Shaping a minibinder for a DUF192 protein

A tryptophan sits on a loop of our target, a DUF192 domain-containing protein from Candidatus Parvarchaeota. Its broad ring belongs to a site that also includes phenylalanines, a short and partly hydrophobic helix, and several positively charged side chains.

The target sequence: MKERCDFYKNRKIIAKEVKYCRSFSSKVLGLMFTSSPGQGAFLPDVKDIHMNFVRFELRVIWLDKNFKVVHQTIARKWRLYNGPEEAQHVLELPVDKRYNIKVGDKLEIKIYGNKK

The starting binder, a helical design of 94 residues: MLEKLKQQLIEAMGPESRKNLEMIMRRPPDDLEKQIQTNEKITKKIEAPLAAHAAGEENPDYDDAELATFEKQLPFVKLLLAFLKRIRKEQRAQ

Modelled complex:
């Protein structure tokens, strides 16, 4: 099983089975070339993203080093997005599902599955 | 020829891509340069695992189906890069 992660707010799960993009290559490629966003992707230690070859819009959430939400937007295809100065990580989620996430929220992550 | 590259990309990605490609053609030079740099990085990150796989190395990040997708998509990634570089060339000639 490839690495996945779950995100929690106030001990309540808010995003489940998110792709954990551990390698440098997986951070660059993200959800490129896929037909569906699936459950989304988490890009640790990433601040700037691209939407090239991504076939759908994504809800993009920037987290600081303490996993506090510092910015979010709906990312459109074929554009580049730069995170705010304090951003440390990126969480990408499908746009067709509602998530109760707002700027200022503190998230908790649980990573699981096989590394590689 | 810029219009030929644009048409090739539209054929590869579908008619809905025309608006996005035309928007990219109008972006400022600084944004265009960032797009070129991004797509050069994407190209390298696709080529490296394909080369390792061809050499018989196991890839910890990608399975055979994902690598097959990369192989199919690489020509289109290179076509986009060529398109971006041609826009830059024409802007510099003005």
């Amino acid at each position: 099983m490839k690495e996945r992660c779950d995100f929690y707010k106030n001990r309540k799960i808010i995003a489940k089975e998110v792709k954990y993009c551990r390698s440098f290559s997986s951070k660059v490629l993200g959800l490129m070339f896929t037909s569906s966003p699936g459950q989304g992707a988490f890009l640790p230690d990433v601040k700037d993203i691209h939407m090239n070859f991504v076939r759908f819009e994504l809800r993009v959430i920037w987290l600081d080093k303490n996993f506090k939400v510092v910015h979010q937007t709906i990312a459109r295809k074929w554009r580049l997005y730069n995170g705010p100065e304090e951003a440390q990580h990126v969480l990408e989620l499908p746009v067709d599902k509602r998530y109760n996430i707002k700027v200022g929220d503190k998230l908790e992550i649980k990573i699981y599955g096989n590394k590689k | 020829m810029l219009e030929k590259l644009k048409q090739q990309l539209i054929e590869a990605m579908g008619p809905e891509s025309r608006k996005n490609l035309e928007m990219i053609m109008r972006r400022p030079p600084d944004d265009l340069e960032k797009q070129i740099q991004t797509n050069e990085k994407i190209t390298k990150k696709i080529e490296a695992p394909l080369a390792a796989h061809a050499a018989g190395e196991e890839n910890p990040d990608y399975d055979d189906a994902e690598l097959a997708t990369f192989e199919k998509q690489l020509p289109f990634v290179k076509l986009l890069l060529a398109f971006l570089k041609r826009i830059r060339k024409e802007q510099r000639a003005q």

At the outset, the binder's first two helices meet that tryptophan, Trp78. Its third helix reaches from the target's Leu80 and His50 to the short helix around Val28, and its fourth covers the target's Phe33 and Phe53.

All structures and binding effects here come from a prediction model, so they are plausible estimates and have not been measured. Each step mutates the working design, meaning the best variant so far, and is compared with it.

Step 1. What does P60E do in the loop between the binder's third and fourth helices? Prediction: the mutation is expected to be helpful. Pro60 rests against the target's Lys116, whereas glutamate only grazes Lys115 and Lys116. Elsewhere, binder Arg27 comes close to the like-charged target Arg79. These contacts do not explain the gain, but Glu60 joins the working design.

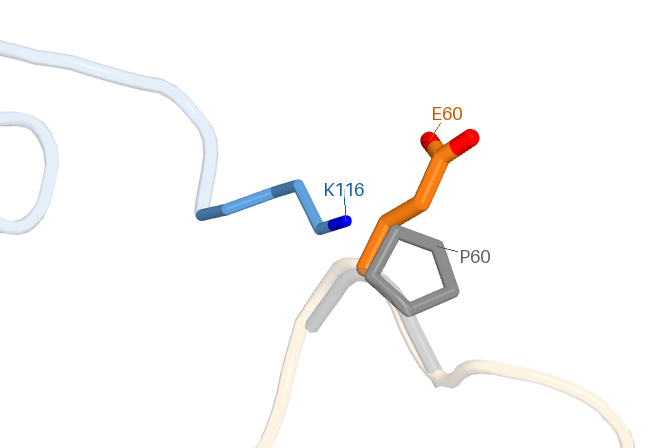
P60E beside target Lys116, with the old side chain in gray, the new one in orange and the target's residues in blue. Here and below, any dashes link polar atoms that lie close in one sampled model; the text follows the consensus of the predictions, so the two can differ.

Step 2. How does Q35M fare in the third helix? Prediction: it is very harmful in the model. Gln35 hydrogen-bonds to the target's Asn52 and lies against Leu80. With methionine, the binder can no longer be placed reliably. Methionine has similar reach but no amide, so the missing hydrogen bond is a likely cause. Gln35 stays.

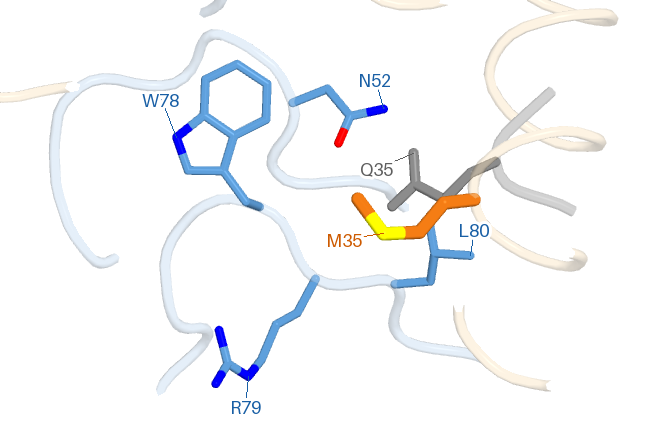
Q35M with target Asn52, Trp78, Arg79 and Leu80.

Step 3. What about E66T in the fourth helix? Prediction: this is expected to be harmful. Glu66 forms a salt bridge with the target's Lys2, while the short, neutral threonine finds no lasting partner. Binder Asp63 also loses its bridge to Lys2, and binder Ile46 leaves target Leu29. A negative charge seems useful at position 66, and the glutamate remains.

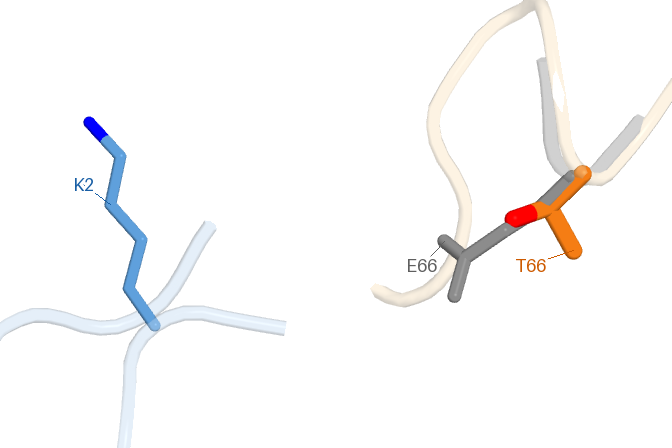
E66T with target Lys2.

Step 4. Does reversing a charge in the binder's loop with E58R matter? Prediction: the reversal comes out as harmful. Neither side chain holds a steady contact with the target, so the interface offers no explanation. Glu58 is retained.

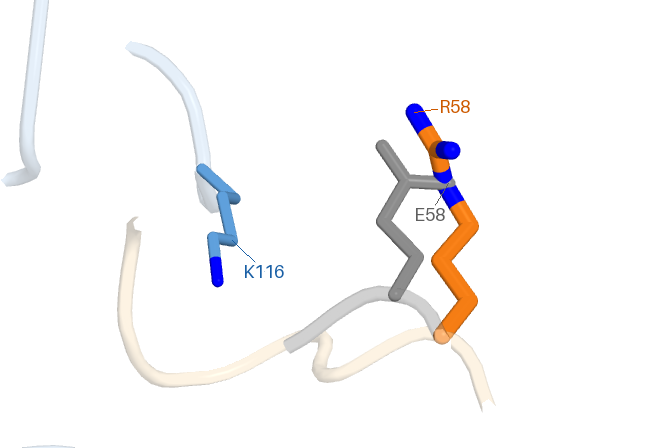
E58R with target Lys116.

Step 5. What happens when T38H puts a ring on the third helix? Prediction: the effect is strongly harmful. Thr38 fits against the target's His50 and Leu80, and the histidine variant yields no trustworthy complex. The ring is probably too bulky for this space. Thr38 stays.

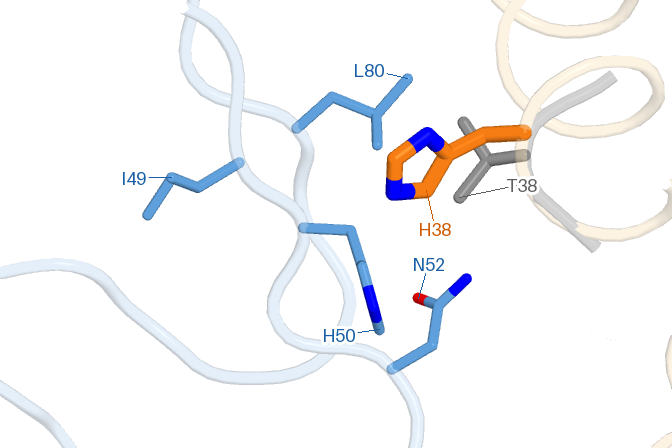
T38H with target Ile49, His50, Asn52 and Leu80.

Step 6. And I42H, one helical turn along? Prediction: this is also expected to be very harmful. Ile42 nestles against the target's Met32 and His50, but with histidine the binder's placement becomes uncertain. A polar, flat ring presumably suits this spot poorly, and the mutation is dropped.

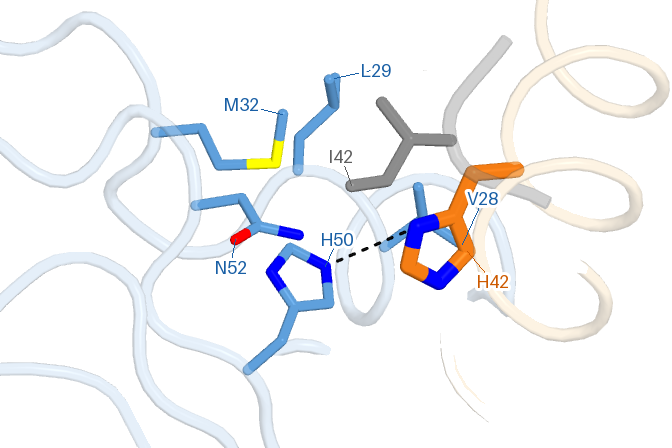
I42H with target Val28, Leu29, Met32, His50 and Asn52.

Step 7. How does the fourth helix respond to V77M? Prediction: the mutation is severely harmful in the model. Val77 sits against the target's Phe33 and Phe53, and no dependable arrangement emerges with methionine. Both side chains are hydrophobic, which suggests that length or shape is the problem. The working design keeps valine.

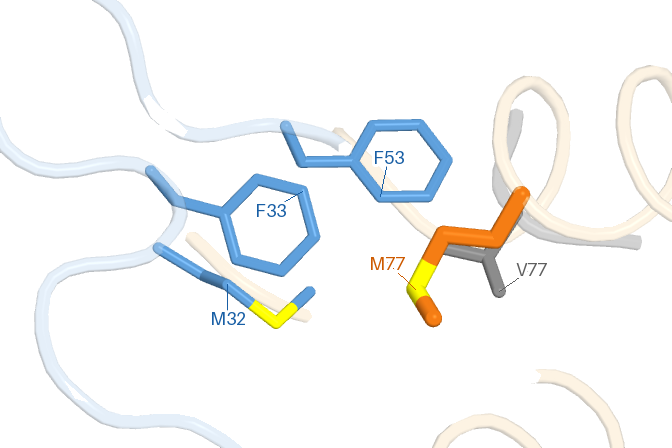
V77M with target Met32, Phe33 and Phe53.

Step 8. Back on the third helix, what does I42V do? Prediction: it comes out as harmful. Valine still touches the target's Met32 and His50, while binder Asp63 loses its bridge to target Lys2 and binder Arg27 moves away from target Arg79. With one carbon fewer, valine may fill the space less well. Ile42 stays, apparently suited by both size and hydrophobicity.

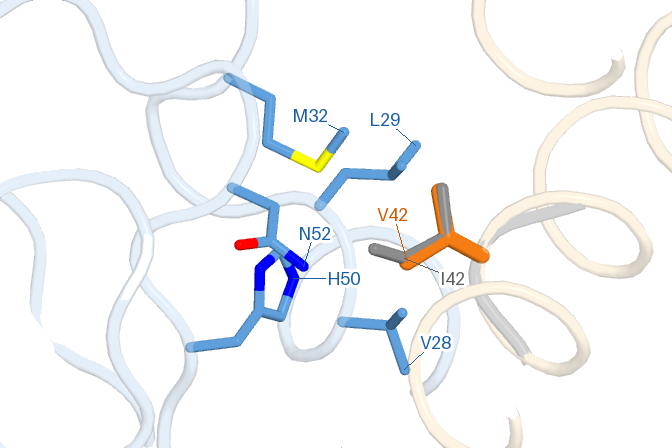
I42V with target Val28, Leu29, Met32, His50 and Asn52.

Step 9. What comes of R27Y/K45V, in a binder loop and the third helix? Prediction: together they are expected to be very helpful. Arg27 sits near the target's positive Arg79, whereas tyrosine removes that pairing and hydrogen-bonds to the backbone of target Trp78. Lys45 touches Ser25 and Val28 on the target's helix, and valine adds the hydrophobic Phe24 and Leu29.

Elsewhere, binder Tyr62 shifts its hydrogen bond from the backbone of target Ser25 to the side chain, and binder Thr38 and Asp63 let go of target Leu80 and Lys2, respectively. Less repulsion and better packing could both contribute, but their shares cannot be separated. Both mutations are carried forward.

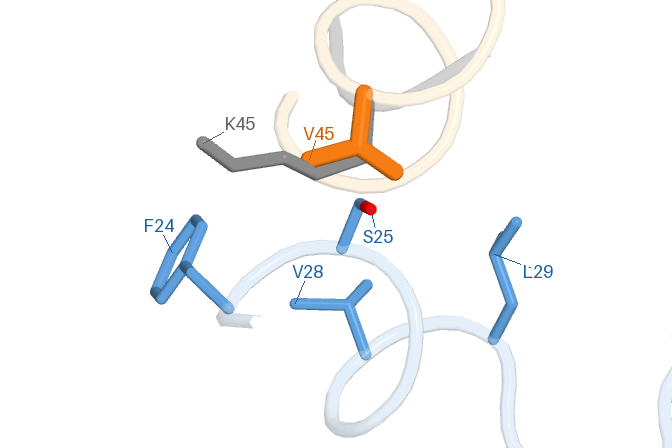
K45V with target Phe24, Ser25, Val28 and Leu29.

Step 10. What if F76T takes a ring off the fourth helix? Prediction: the change is helpful in the model. Phenylalanine and threonine each only brush the target's Phe53, so the contacts leave the reason open. Thr76 is adopted.

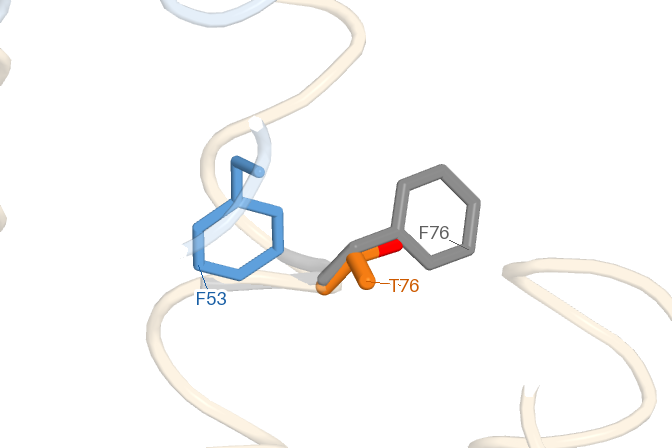
F76T with target Phe53.

Step 11. How does the loop take the charge reversal E60R? Prediction: it is expected to be harmless, with no real change. In the current working design, Glu60 touches the target's Lys116 and forms a salt bridge with it. Arginine makes no lasting contact, which suggests that the bridge is worth little. Glu60 is kept.

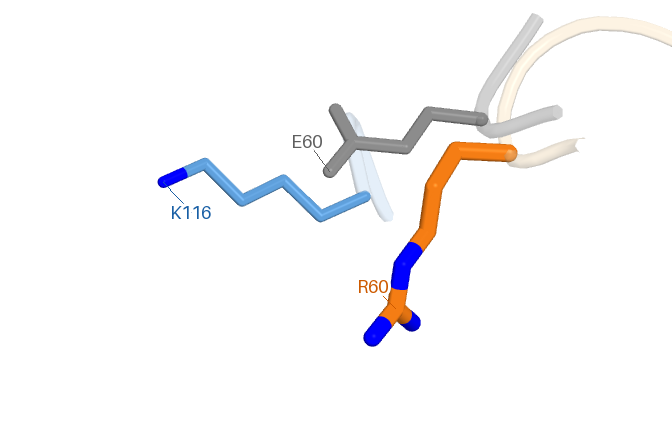
E60R with target Lys116.

Step 12. What does P49L do in the third helix? Prediction: leucine comes out as helpful. Pro49 has no steady partner, whereas leucine reaches the target's Ser25. Binder Tyr62 gains contact with target Ser26 but loses its hydrogen bond to Ser25, and binder Met23 and Thr69 part from target Arg79 and Phe33, respectively. The gain may reflect the new packing or a steadier helix, since proline interrupts helical hydrogen bonding. Leu49 enters the working design.

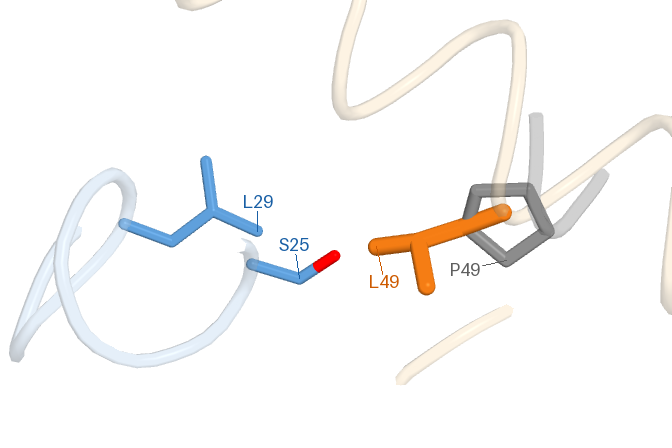
P49L with target Ser25 and Leu29.

Step 13. How about two aromatic side chains, V45W/D61Y, in the third helix and the loop after it? Prediction: the pair is expected to be harmful. Tryptophan meets the same four target residues as Val45. Tyrosine trades Asp61's hydrogen bond to target Ser23 for one to Arg22, lies against Arg22, Ser23 and Ser26, and adds a backbone hydrogen bond to target Lys19.

Among other shifts, binder Ile46 loses target Phe33, and binder Glu60 approaches the like-charged target Glu3. These costs may outweigh the added contacts, though neither mutation can be blamed alone. Both are discarded.

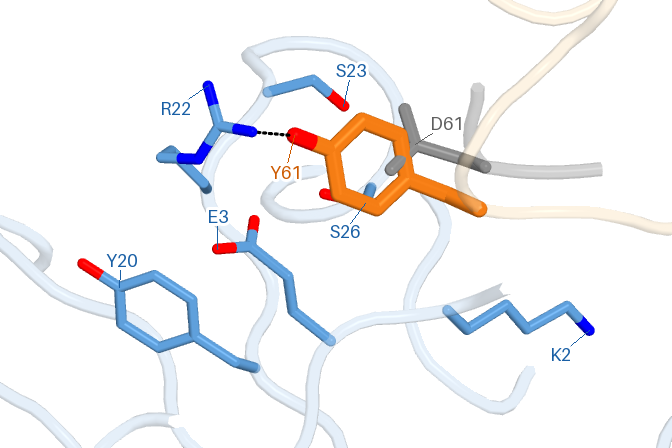
D61Y with target Lys2, Glu3, Tyr20, Arg22, Ser23 and Ser26.

Step 14. What follows from M23I/E66D, in the second and fourth helices? Prediction: the combination is harmless, leaving the design about level. Binder position 23 switches from the target's Trp78 to Arg79, and binder Thr69 regains target Phe33. Aspartate preserves the salt bridge to target Lys2, which fits the idea that charge matters more than length there. The working design is unchanged.

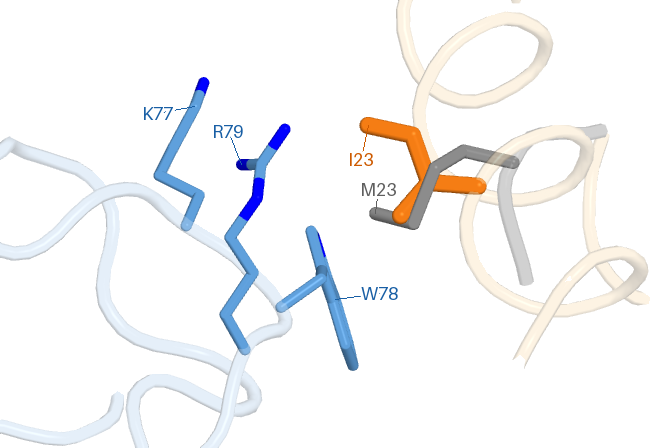
M23I with target Lys77, Trp78 and Arg79.

Step 15. What does restoring the loop's proline with E60P do? Prediction: it is expected to be harmless and essentially neutral. In this setting neither residue keeps a contact with the target, so glutamate's earlier advantage seems to depend on the rest of the binder. The mutation is not adopted.

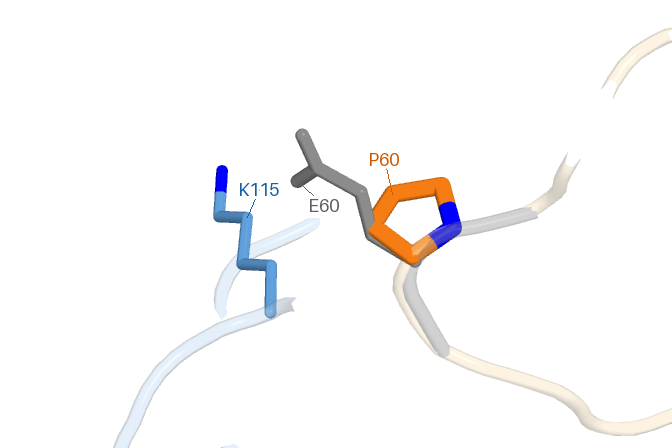
E60P with target Lys115.

Step 16. How does K41L/E60P/L80M fare, spanning the third helix, the loop and the fourth helix? Prediction: the trio is helpful in the model. Leu41 meets the target's Phe24 and Val28, as lysine does, and Met80 keeps leucine's contacts with target Phe53 and Trp78. Pro60 rests on target Lys116, where glutamate has no steady contact. Leucine may suit its oily neighbours better, and flexible methionine may settle well against the rings. E60P alone is neutral, but the credit cannot be assigned further. All three are kept.

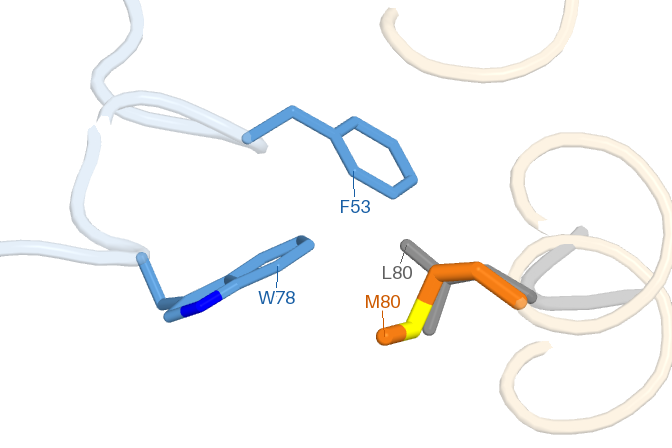
L80M with target Phe53 and Trp78.

The best design of the series carries R27Y/K41L/K45V/P49L/F76T/L80M. It is predicted to be far better than the start, and its interface is modelled with confidence.

Its sequence: MLEKLKQQLIEAMGPESRKNLEMIMRYPPDDLEKQIQTNELITKVIEALLAAHAAGEENPDYDDAELATFEKQLPTVKLMLAFLKRIRKEQRAQ

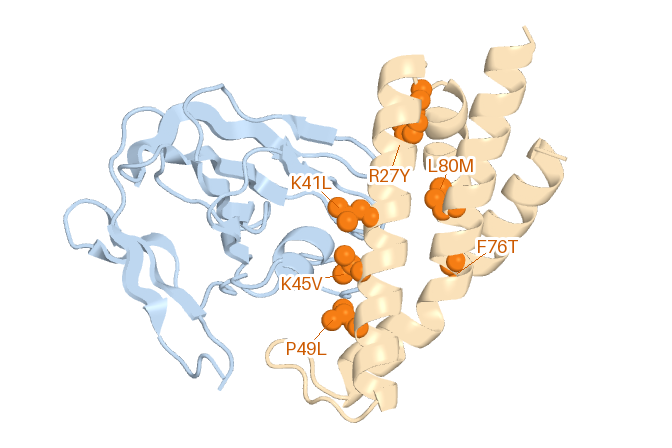
The final complex, with the target in pale blue, the binder in pale orange and the side chains that differ from the start as orange spheres.

So what does this target want? The predictions favor well-fitted hydrophobic side chains along the binder's third helix: Leu41, Val45, Ile46 and Leu49 against the target's short helix, and Ile42 against its Met32 and His50. On the binder's fourth helix, Phe70, a compact Val77 and Met80 together cover the target's Phe33, Phe53 and Trp78. That tryptophan also leans on binder Asn20, Met23 and Ile24.

The favored polar contacts are an amide at binder position 35 for target Asn52, a tyrosine at 27 for the backbone of target Trp78, and an acid at 66 for target Lys2. Binder position 60 tolerates several side chains. The predictions advise against histidine at 38 or 42, methionine at 35 or 77, shrinking Ile42, removing the charge at 66, arginine at 58, and the bulky pair V45W/D61Y.